Designing a nanobody against an iron-only hydrogenase system regulator

The target is an iron-only hydrogenase system regulator from Bacillota, or possibly one domain of it. The site is a mostly helical surface with an adjoining loop. All structures here are computed, and binding outcomes are estimated from those models rather than measured.

Target sequence: MKSSVISLVLDKRTEDAPDVQEVLTRNGCLIRVRLGVHDVKGCSDNGLIILVVEGDETEIQSFIDDLKQFPRVRVNHMDL

Starting nanobody: EVQLVESGGGLVQAGGSLRLSCVASGIILSKGANAWYRQPPGNERDWVATIYKSKIQYADSVKGRFTVSRDNAKNTLYLQMNSLEPEDTATYYCWDGRKQIWGQGTLVTVSS

The predicted pose of the binder on its target:
């Protein structure tokens, strides 16, 4: 059992968010906390999502790899 | 056993066109995101275009001039490059997102 924090920065939020959301939906059982951070100026085309995930190490890595398919989404993670 | 092999690069005059191909073996391209990147001489590798499912996206610098497509029967990714400029000179790389692998690259040189 592994826990990780994943950060997603969407540089083109309106174009890429639907595909990112589909990946989040497919991996919903891993996600314990999801935070969306609004830009201080409101409706910017940047987005930040913070995830706390818990599950099998292989499943978490597969989830991270799926997110990394999007070139305008910057994915980072930290194992707990 | 998984390979991406680019071809179609070469020397072309400004304003000209080239079509790049990327043939995949050991994976099925249509199951993931596939992209073209390029590395200009002495610079970092830059994103050019991505095809994911039915969605196609382009970097602003190539939009309207470049077209990405995929032939699933041939397991091949294409990049049609039109109205080429000297700034398009780079080594072009094919990328598969599901396996996160790169091809060897194909050099495109655009002369003025």
């Amino acid at each position: 059992m592994k826990s990780s924090v994943i950060s997603l920065v969407l540089d083109k939020r309106t174009e890429d968010a639907p595909d990112v959301q589909e990946v989040l939906t497919r991996n919903g059982c891993l996600i314990r906390v999801r935070l969306g951070v609004h830009d201080v100026k409101g409706c910017s085309d940047n987005g930040l999502i913070i995830l706390v995930v818990e599950g099998d190490e292989t499943e978490i890595q597969s989830f991270i790899d799926d997110l990394k398919q999007f070139p305008r989404v910057r994915v980072n993670h930290m194992d707990l | 056993e998984v390979q991406l092999v680019e071809s179609g690069g070469g020397l072309v005059q400004a304003g000209g066109s080239l079509r790049l191909s990327c043939v995949a073996s050991g994976i099925i391209l249509s199951k993931g995101a596939n992209a073209w990147y390029r590395q200009p001489p002495g610079n970092e590798r830059d994103w050019v275009a991505t095809i994911y499912k039915s969605k196609i996206q382009y970097a602003d610098s190539v939009k309207g001039r470049f077209t990405v497509s995929r032939d699933n029967a041939k397991n091949t990714l294409y990049l049609q490059m039109n109205s080429l400029e000297p700034e398009d000179t780079a080594t072009y790389y094919c990328w598969d997102g599901r396996k996160q692998i790169w091809g060897q690259g194909t050099l495109v040189t655009v002369s003025s």

Residues are numbered sequentially along each chain, not by an antibody scheme. On the target, one helical stretch presents Glu15, Asp16, Pro18, Asp19, Glu22, Val23 and Arg26. Another presents Asp65, Asp66, Lys68 and Gln69, and the loop adds Phe70, Pro71 and Arg72. Every edit is in the nanobody, and each mutant is made from and compared with the baseline, the best design so far.

1. What does K55H do in CDR2? It is predicted to improve binding. Lys55 forms a salt bridge with the target's Asp19 and a hydrogen bond to the Glu15 backbone, whereas His55 hydrogen-bonds to Asp19 and rests against it. The nanobody's Tyr52 gains a hydrogen bond to Arg26, its Gln57 switches from Asp16 to the Glu15 backbone, and its Lys53 loses a salt bridge with Glu22. The benefit may come from a closer fit across the loop. This mutant becomes the baseline.

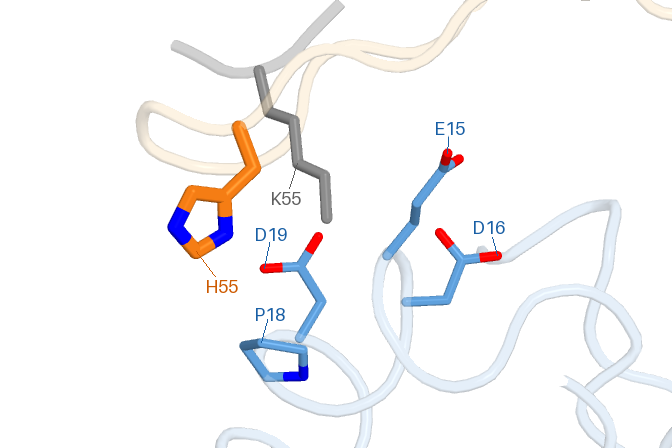
K55H near the target's Glu15, Asp16, Pro18 and Asp19, with the old side chain gray, the new one orange and target residues blue. The close-ups each come from a single predicted structure, whose polar contacts are dashed; the text follows the consensus of the predictions, so the two can differ.

2. How does G32P in CDR1 fare with W95S, G97D and R98P in CDR3? The predicted loss is large, and no reliable pose emerges. All four original residues meet the target's Gln69: the glycines lightly, Trp95 by packing and Arg98 through a backbone hydrogen bond. Losing the large ring or stiffening the loops with proline could each be responsible.

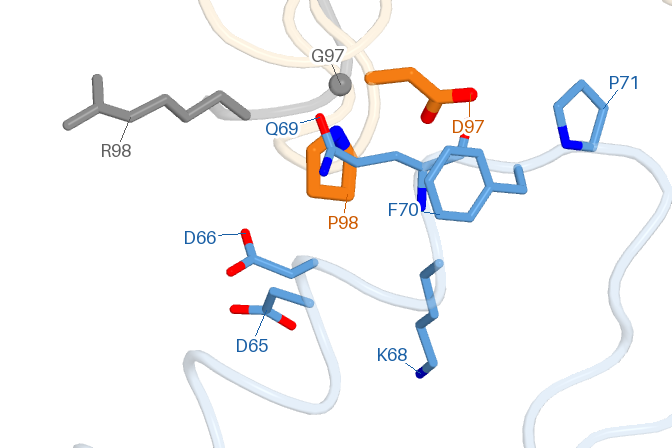
R98P and G97D laid onto the earlier design's pose, near the target's Asp65, Lys68 and Gln69.

3. What happens with T50I and Y52V in CDR2? The mutant is predicted to bind much worse and has no convincing placement. Thr50 only grazes the target's Pro71, but Tyr52 lies against Asp19 and Phe70 and hydrogen-bonds to Glu22 and Arg26. Valine is probably too short to cover that surface, though Ile50 may share the blame.

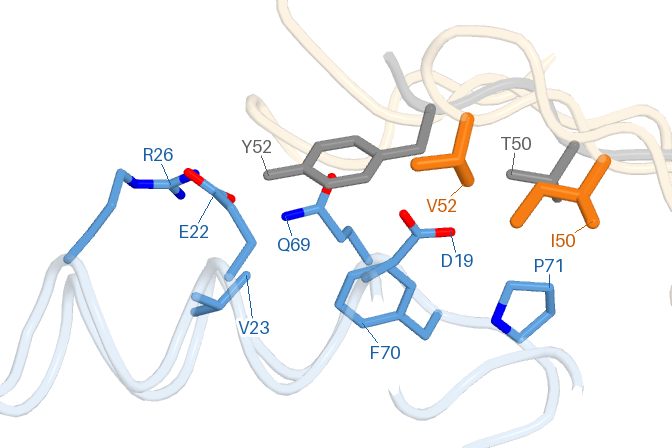
Y52V and T50I near the target's Asp19, Glu22, Phe70 and Pro71.

4. And Y52N together with W95E? These edits are expected to hurt badly, leaving the pose uncertain. They remove the nanobody's rings from the target's Asp19 and Phe70 on one side and Gln69 on the other. Smaller polar side chains plausibly replace neither, and Glu95 brings negative charge to an acidic site.

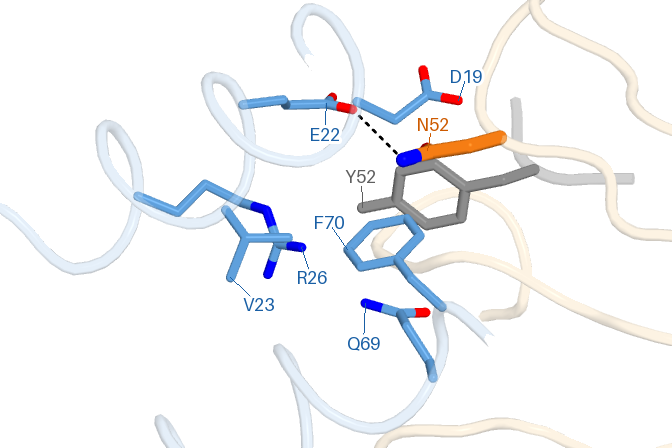
Y52N near the target's Asp19, Glu22, Arg26 and Phe70.

5. What comes of Y58W in CDR2? Predicted binding is about the same. Either ring only brushes the target's Arg72, so the extra bulk seems to have little to grip. The nanobody's Lys53 shows a salt bridge with Glu22, but the baseline stands.

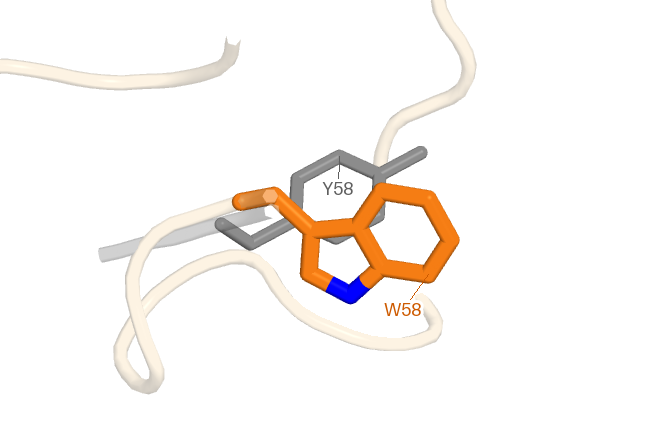
Y58W, with no target residue close enough to be drawn.

6. How do H55R and Q57H work together in CDR2? They bring a predicted gain. Arg55 replaces histidine's hydrogen bond to the target's Asp19 with a salt bridge and also leans on Pro18. His57 keeps glutamine's packing and backbone hydrogen bond at Glu15, and lies against Arg72 instead of hydrogen-bonding to it. The nanobody's Tyr37 also meets Pro71. Arginine's charge and reach seem well suited here, but neither edit is tested alone. Both carry forward.

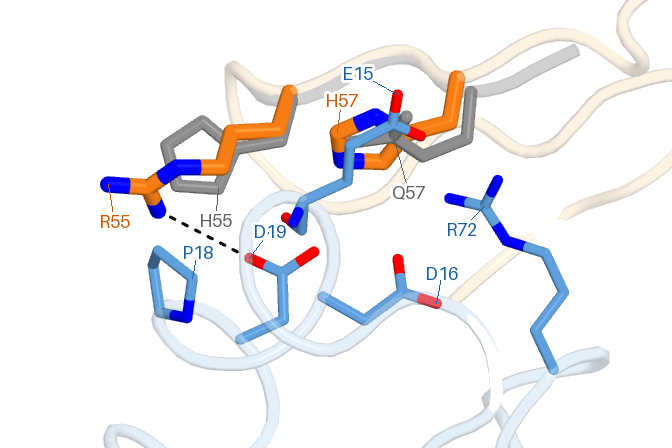
Q57H and H55R near the target's Glu15, Pro18, Asp19 and Arg72.

7. What about K53R in CDR2 with Q100K in CDR3? The mutant is predicted to bind better. Arg53 keeps the salt bridge that Lys53 makes with the target's Glu22 in the baseline, although it sits near the like-charged Arg26. Gln100 hardly reaches Asp65 and Lys68, while Lys100 hydrogen-bonds to the Asp65 backbone and packs against Lys68. That firmer contact may explain the gain, though either edit could contribute. This is the new baseline.

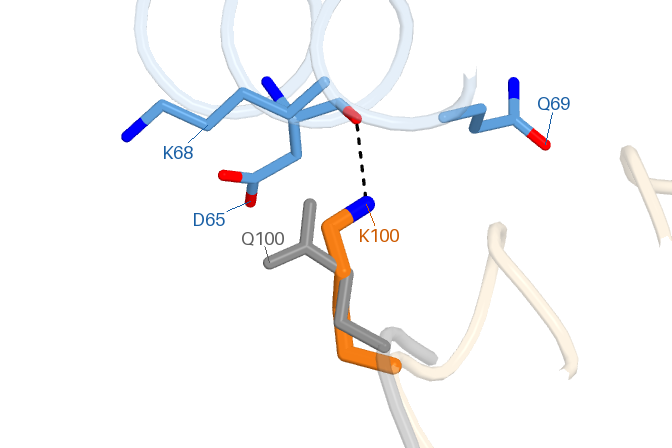
Q100K near the target's Asp65, Lys68 and Gln69.

8. What follows from R55K and H57Q, which restore two starting residues? A large loss is predicted, with no trustworthy pose. The edits replace Arg55, which holds the target's Pro18 and Asp19, and His57, which holds Glu15. The starting design does dock with lysine and glutamine here, so the contacts alone do not explain a loss this size.

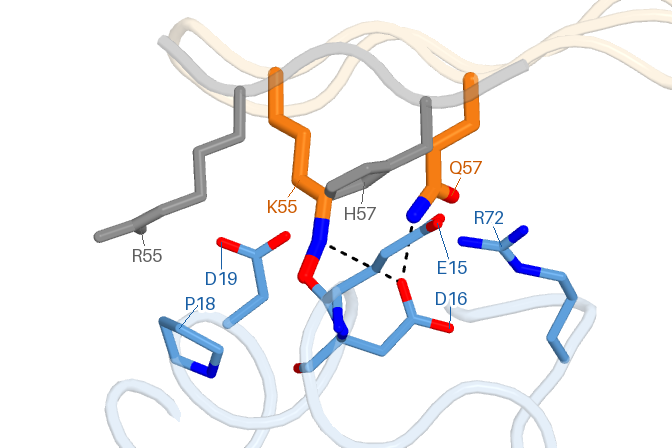
R55K and H57Q near the target's Glu15, Pro18, Asp19 and Arg72.

9. How does Y52V fare when paired with T50R? The pair is predicted to impair binding severely, and the nanobody finds no settled position. Tyr52's contacts with the target's Asp19, Glu22, Arg26 and Phe70 are given up, and a long arginine may crowd the space by Pro71. Both Val52 mutants fare poorly, which casts suspicion on valine without isolating it.

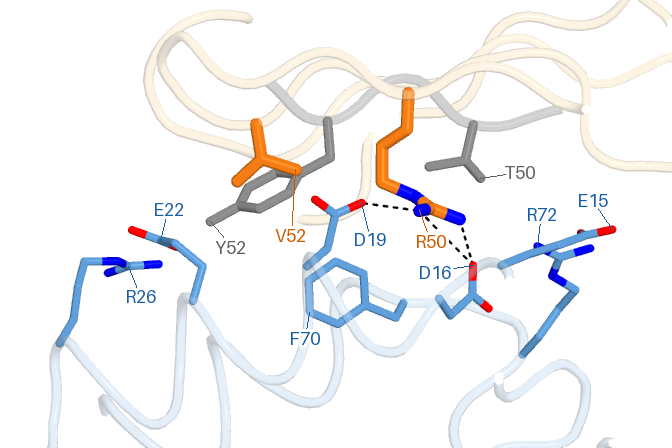
Y52V and T50R near the target's Asp19, Glu22, Phe70 and Arg72.

10. What does R53P do by itself? It is expected to hurt greatly, and no dependable complex results. Proline cannot make Arg53's salt bridge with the target's Glu22, and it also restricts the CDR2 backbone. Either effect could be the cause.

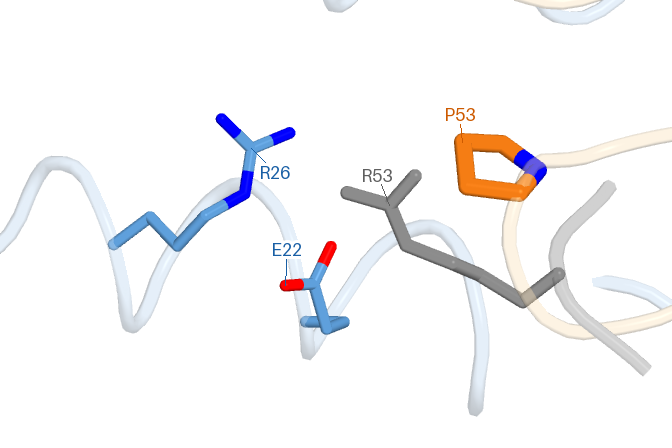
R53P near the target's Glu22 and Arg26.

11. What happens when Y52F removes a hydroxyl group? Predicted binding barely changes. Phe52 still covers the target's Asp19, Glu22 and Phe70, but the hydrogen bonds to Glu22 and Arg26 vanish. The nanobody's Ala33 now meets Phe70, and its Arg53 packs against Glu22. The ring appears to matter more than the hydroxyl. The baseline keeps Tyr52.

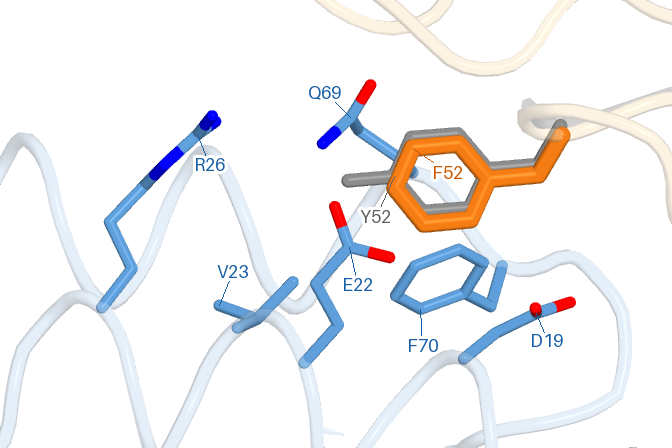
Y52F near the target's Asp19, Glu22, Arg26 and Phe70.

12. How do Y52H and R53S fare? This mutant is predicted to bind worse. His52 stays against the target's Asp19 and Phe70 and hydrogen-bonds to Asp19, but loses tyrosine's contacts with Glu22 and Arg26. Ser53 offers Glu22 a hydrogen bond in place of a salt bridge. The nanobody's Arg55 gains a salt bridge with Glu22 and its Ala33 meets Phe70, apparently without making up the difference.

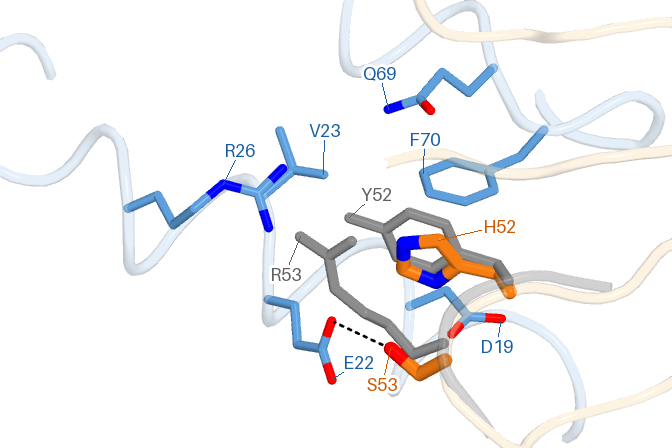
Y52H and R53S near the target's Asp19, Glu22, Arg26 and Phe70.

13. And Y52H alone? It is expected to make little difference, so the baseline stays. His52 again trades the contacts with the target's Glu22 and Arg26 for a hydrogen bond to Asp19, while still packing on Asp19 and Phe70. The previous loss therefore traces to R53S, at least alongside His52, suggesting that Glu22 favors a long, positive partner at position 53.

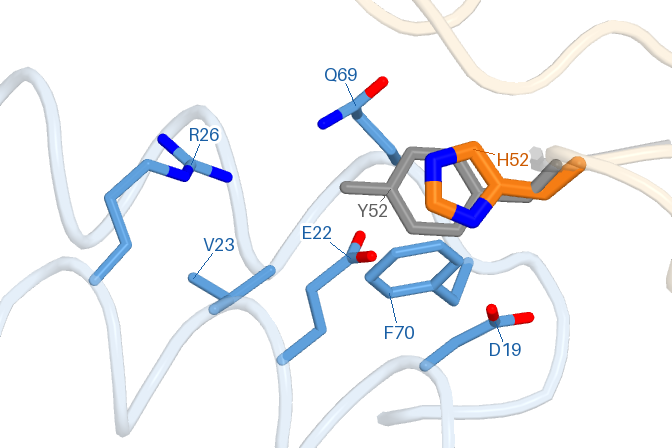
Y52H near the target's Asp19, Glu22, Arg26 and Phe70.

14. What do K31L in CDR1, Y52F and S54T in CDR2, and R98K in CDR3 do together? They are predicted to improve binding. Positions 31 and 54 have no consistent target contact before or after, and Phe52 keeps the ring packing without the hydrogen bonds. Arg98 only skims the target's Gln69, whereas Lys98 forms a salt bridge with Asp66. The nanobody's Arg55 adds a salt bridge with Glu22, and Arg53 packs against that residue. Since Y52F alone is neutral, the new charge pairs are a plausible source of the gain. All four edits enter the baseline.

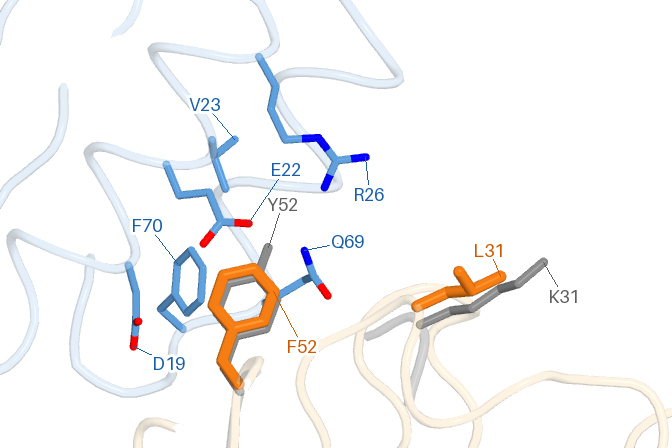
Y52F and K31L, shown with the target's Asp19, Glu22, Arg26 and Phe70.

15. What is the effect of G32D with G97E? The predicted loss is large, with no credible pose. Both glycines lightly touch the target's Gln69. Side chains may not fit there, and acidic ones could be repelled by Asp65 and Asp66.

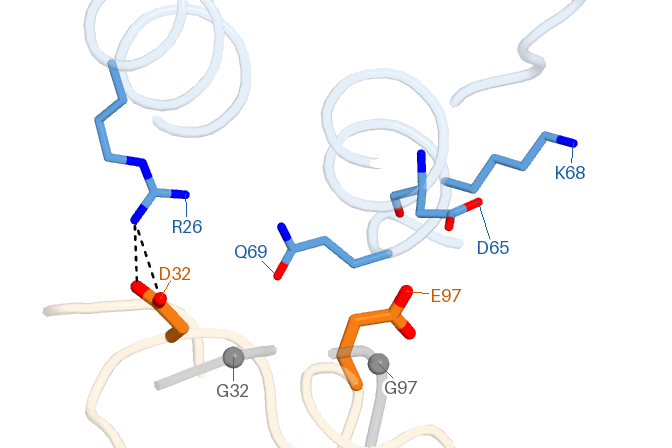
G97E and G32D near the target's Arg26, Asp65, Lys68 and Gln69.

16. How about F52H, R55N, Y58L and G97D? The mutant is predicted to bind far worse and cannot be placed reliably. Histidine at 52 is tolerated in an earlier baseline, and Tyr58 scarcely meets the target's Arg72. Likelier causes are the loss of Arg55's salt bridges with Asp19 and Glu22, or the acid replacing Gly97 beside Gln69.

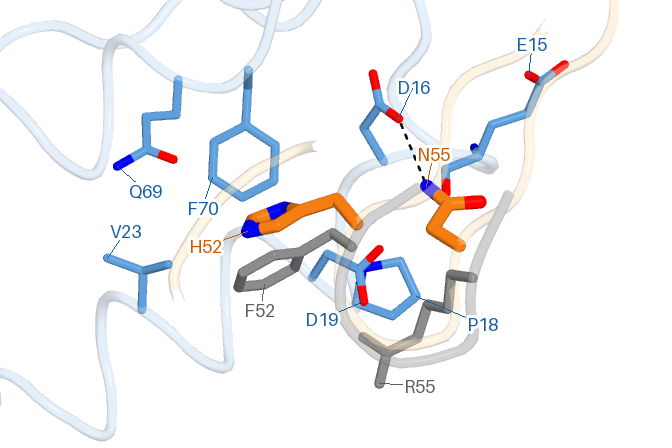
F52H and R55N near the target's Pro18, Asp19 and Phe70.

17. What do G32K and F52M produce? They are expected to hurt substantially, and the pose is unresolved. Flexible methionine may be a poor substitute for Phe52's flat ring against the target's Asp19, Glu22 and Phe70. Proline, aspartate and now lysine in place of Gly32 all accompany large losses, hinting at limited room near Gln69, though each comes with other edits.

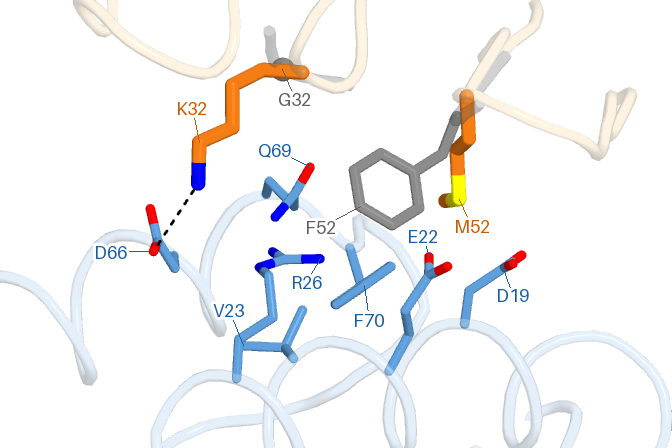
F52M and G32K near the target's Asp19, Glu22, Gln69 and Phe70.

18. What happens with F52G and H57Y? They are predicted to impair binding sharply, with no well-defined pose. Glycine leaves no side chain to cover the target's Asp19, Glu22 and Phe70, and the larger tyrosine may not reproduce His57's hydrogen bond to the Glu15 backbone. Their effects cannot be separated.

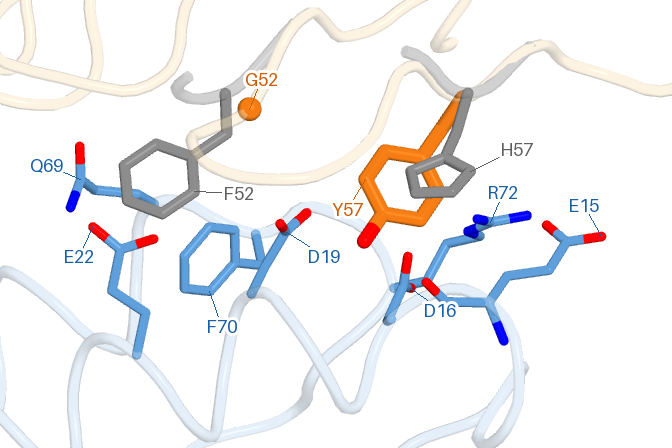
H57Y and F52G laid onto the earlier design's pose, near the target's Glu15, Asp19, Glu22 and Phe70.

The best design is mutant 14, which differs from the start by K31L, Y52F, K53R, S54T, K55R, Q57H, R98K and Q100K. It is predicted to bind far better than the start, with moderate confidence in the modelled interface.

Final nanobody: EVQLVESGGGLVQAGGSLRLSCVASGIILSLGANAWYRQPPGNERDWVATIFRTRIHYADSVKGRFTVSRDNAKNTLYLQMNSLEPEDTATYYCWDGKKKIWGQGTLVTVSS

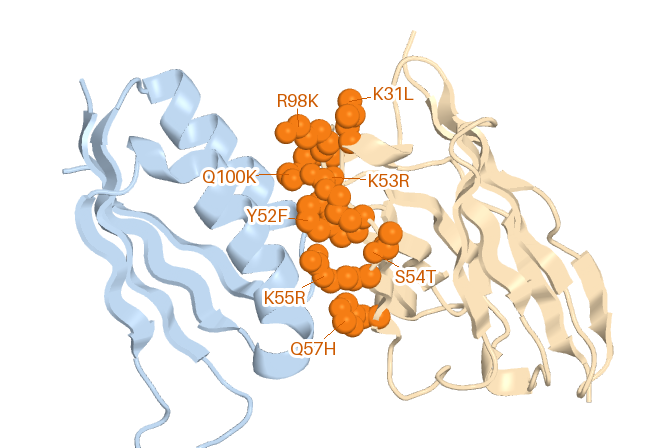
The final complex, with the target pale blue, the nanobody pale orange and side chains that differ from the start as orange spheres.

The predictions favor a nanobody that meets this target's acidic residues with long, positive side chains: Arg53 at Glu22, Arg55 at Asp19 and Glu22, Lys98 at Asp66 and framework Lys63 at Glu15. His57 and Lys100 add hydrogen bonds to the backbones of Glu15 and Asp65. Position 52 appears to need a flat ring against Asp19 and Phe70, with tyrosine, phenylalanine and histidine comparable. The nanobody's Ala33 and Trp95 hold Gln69, while its Trp47 and Thr50 cover the loop around Pro71.

The predictions disfavor proline or serine at 53. Less certainly, because these edits come only in combinations, they argue against losing the ring at 52 or 95, replacing Gly32 or Gly97, and adding acidic side chains to CDR3.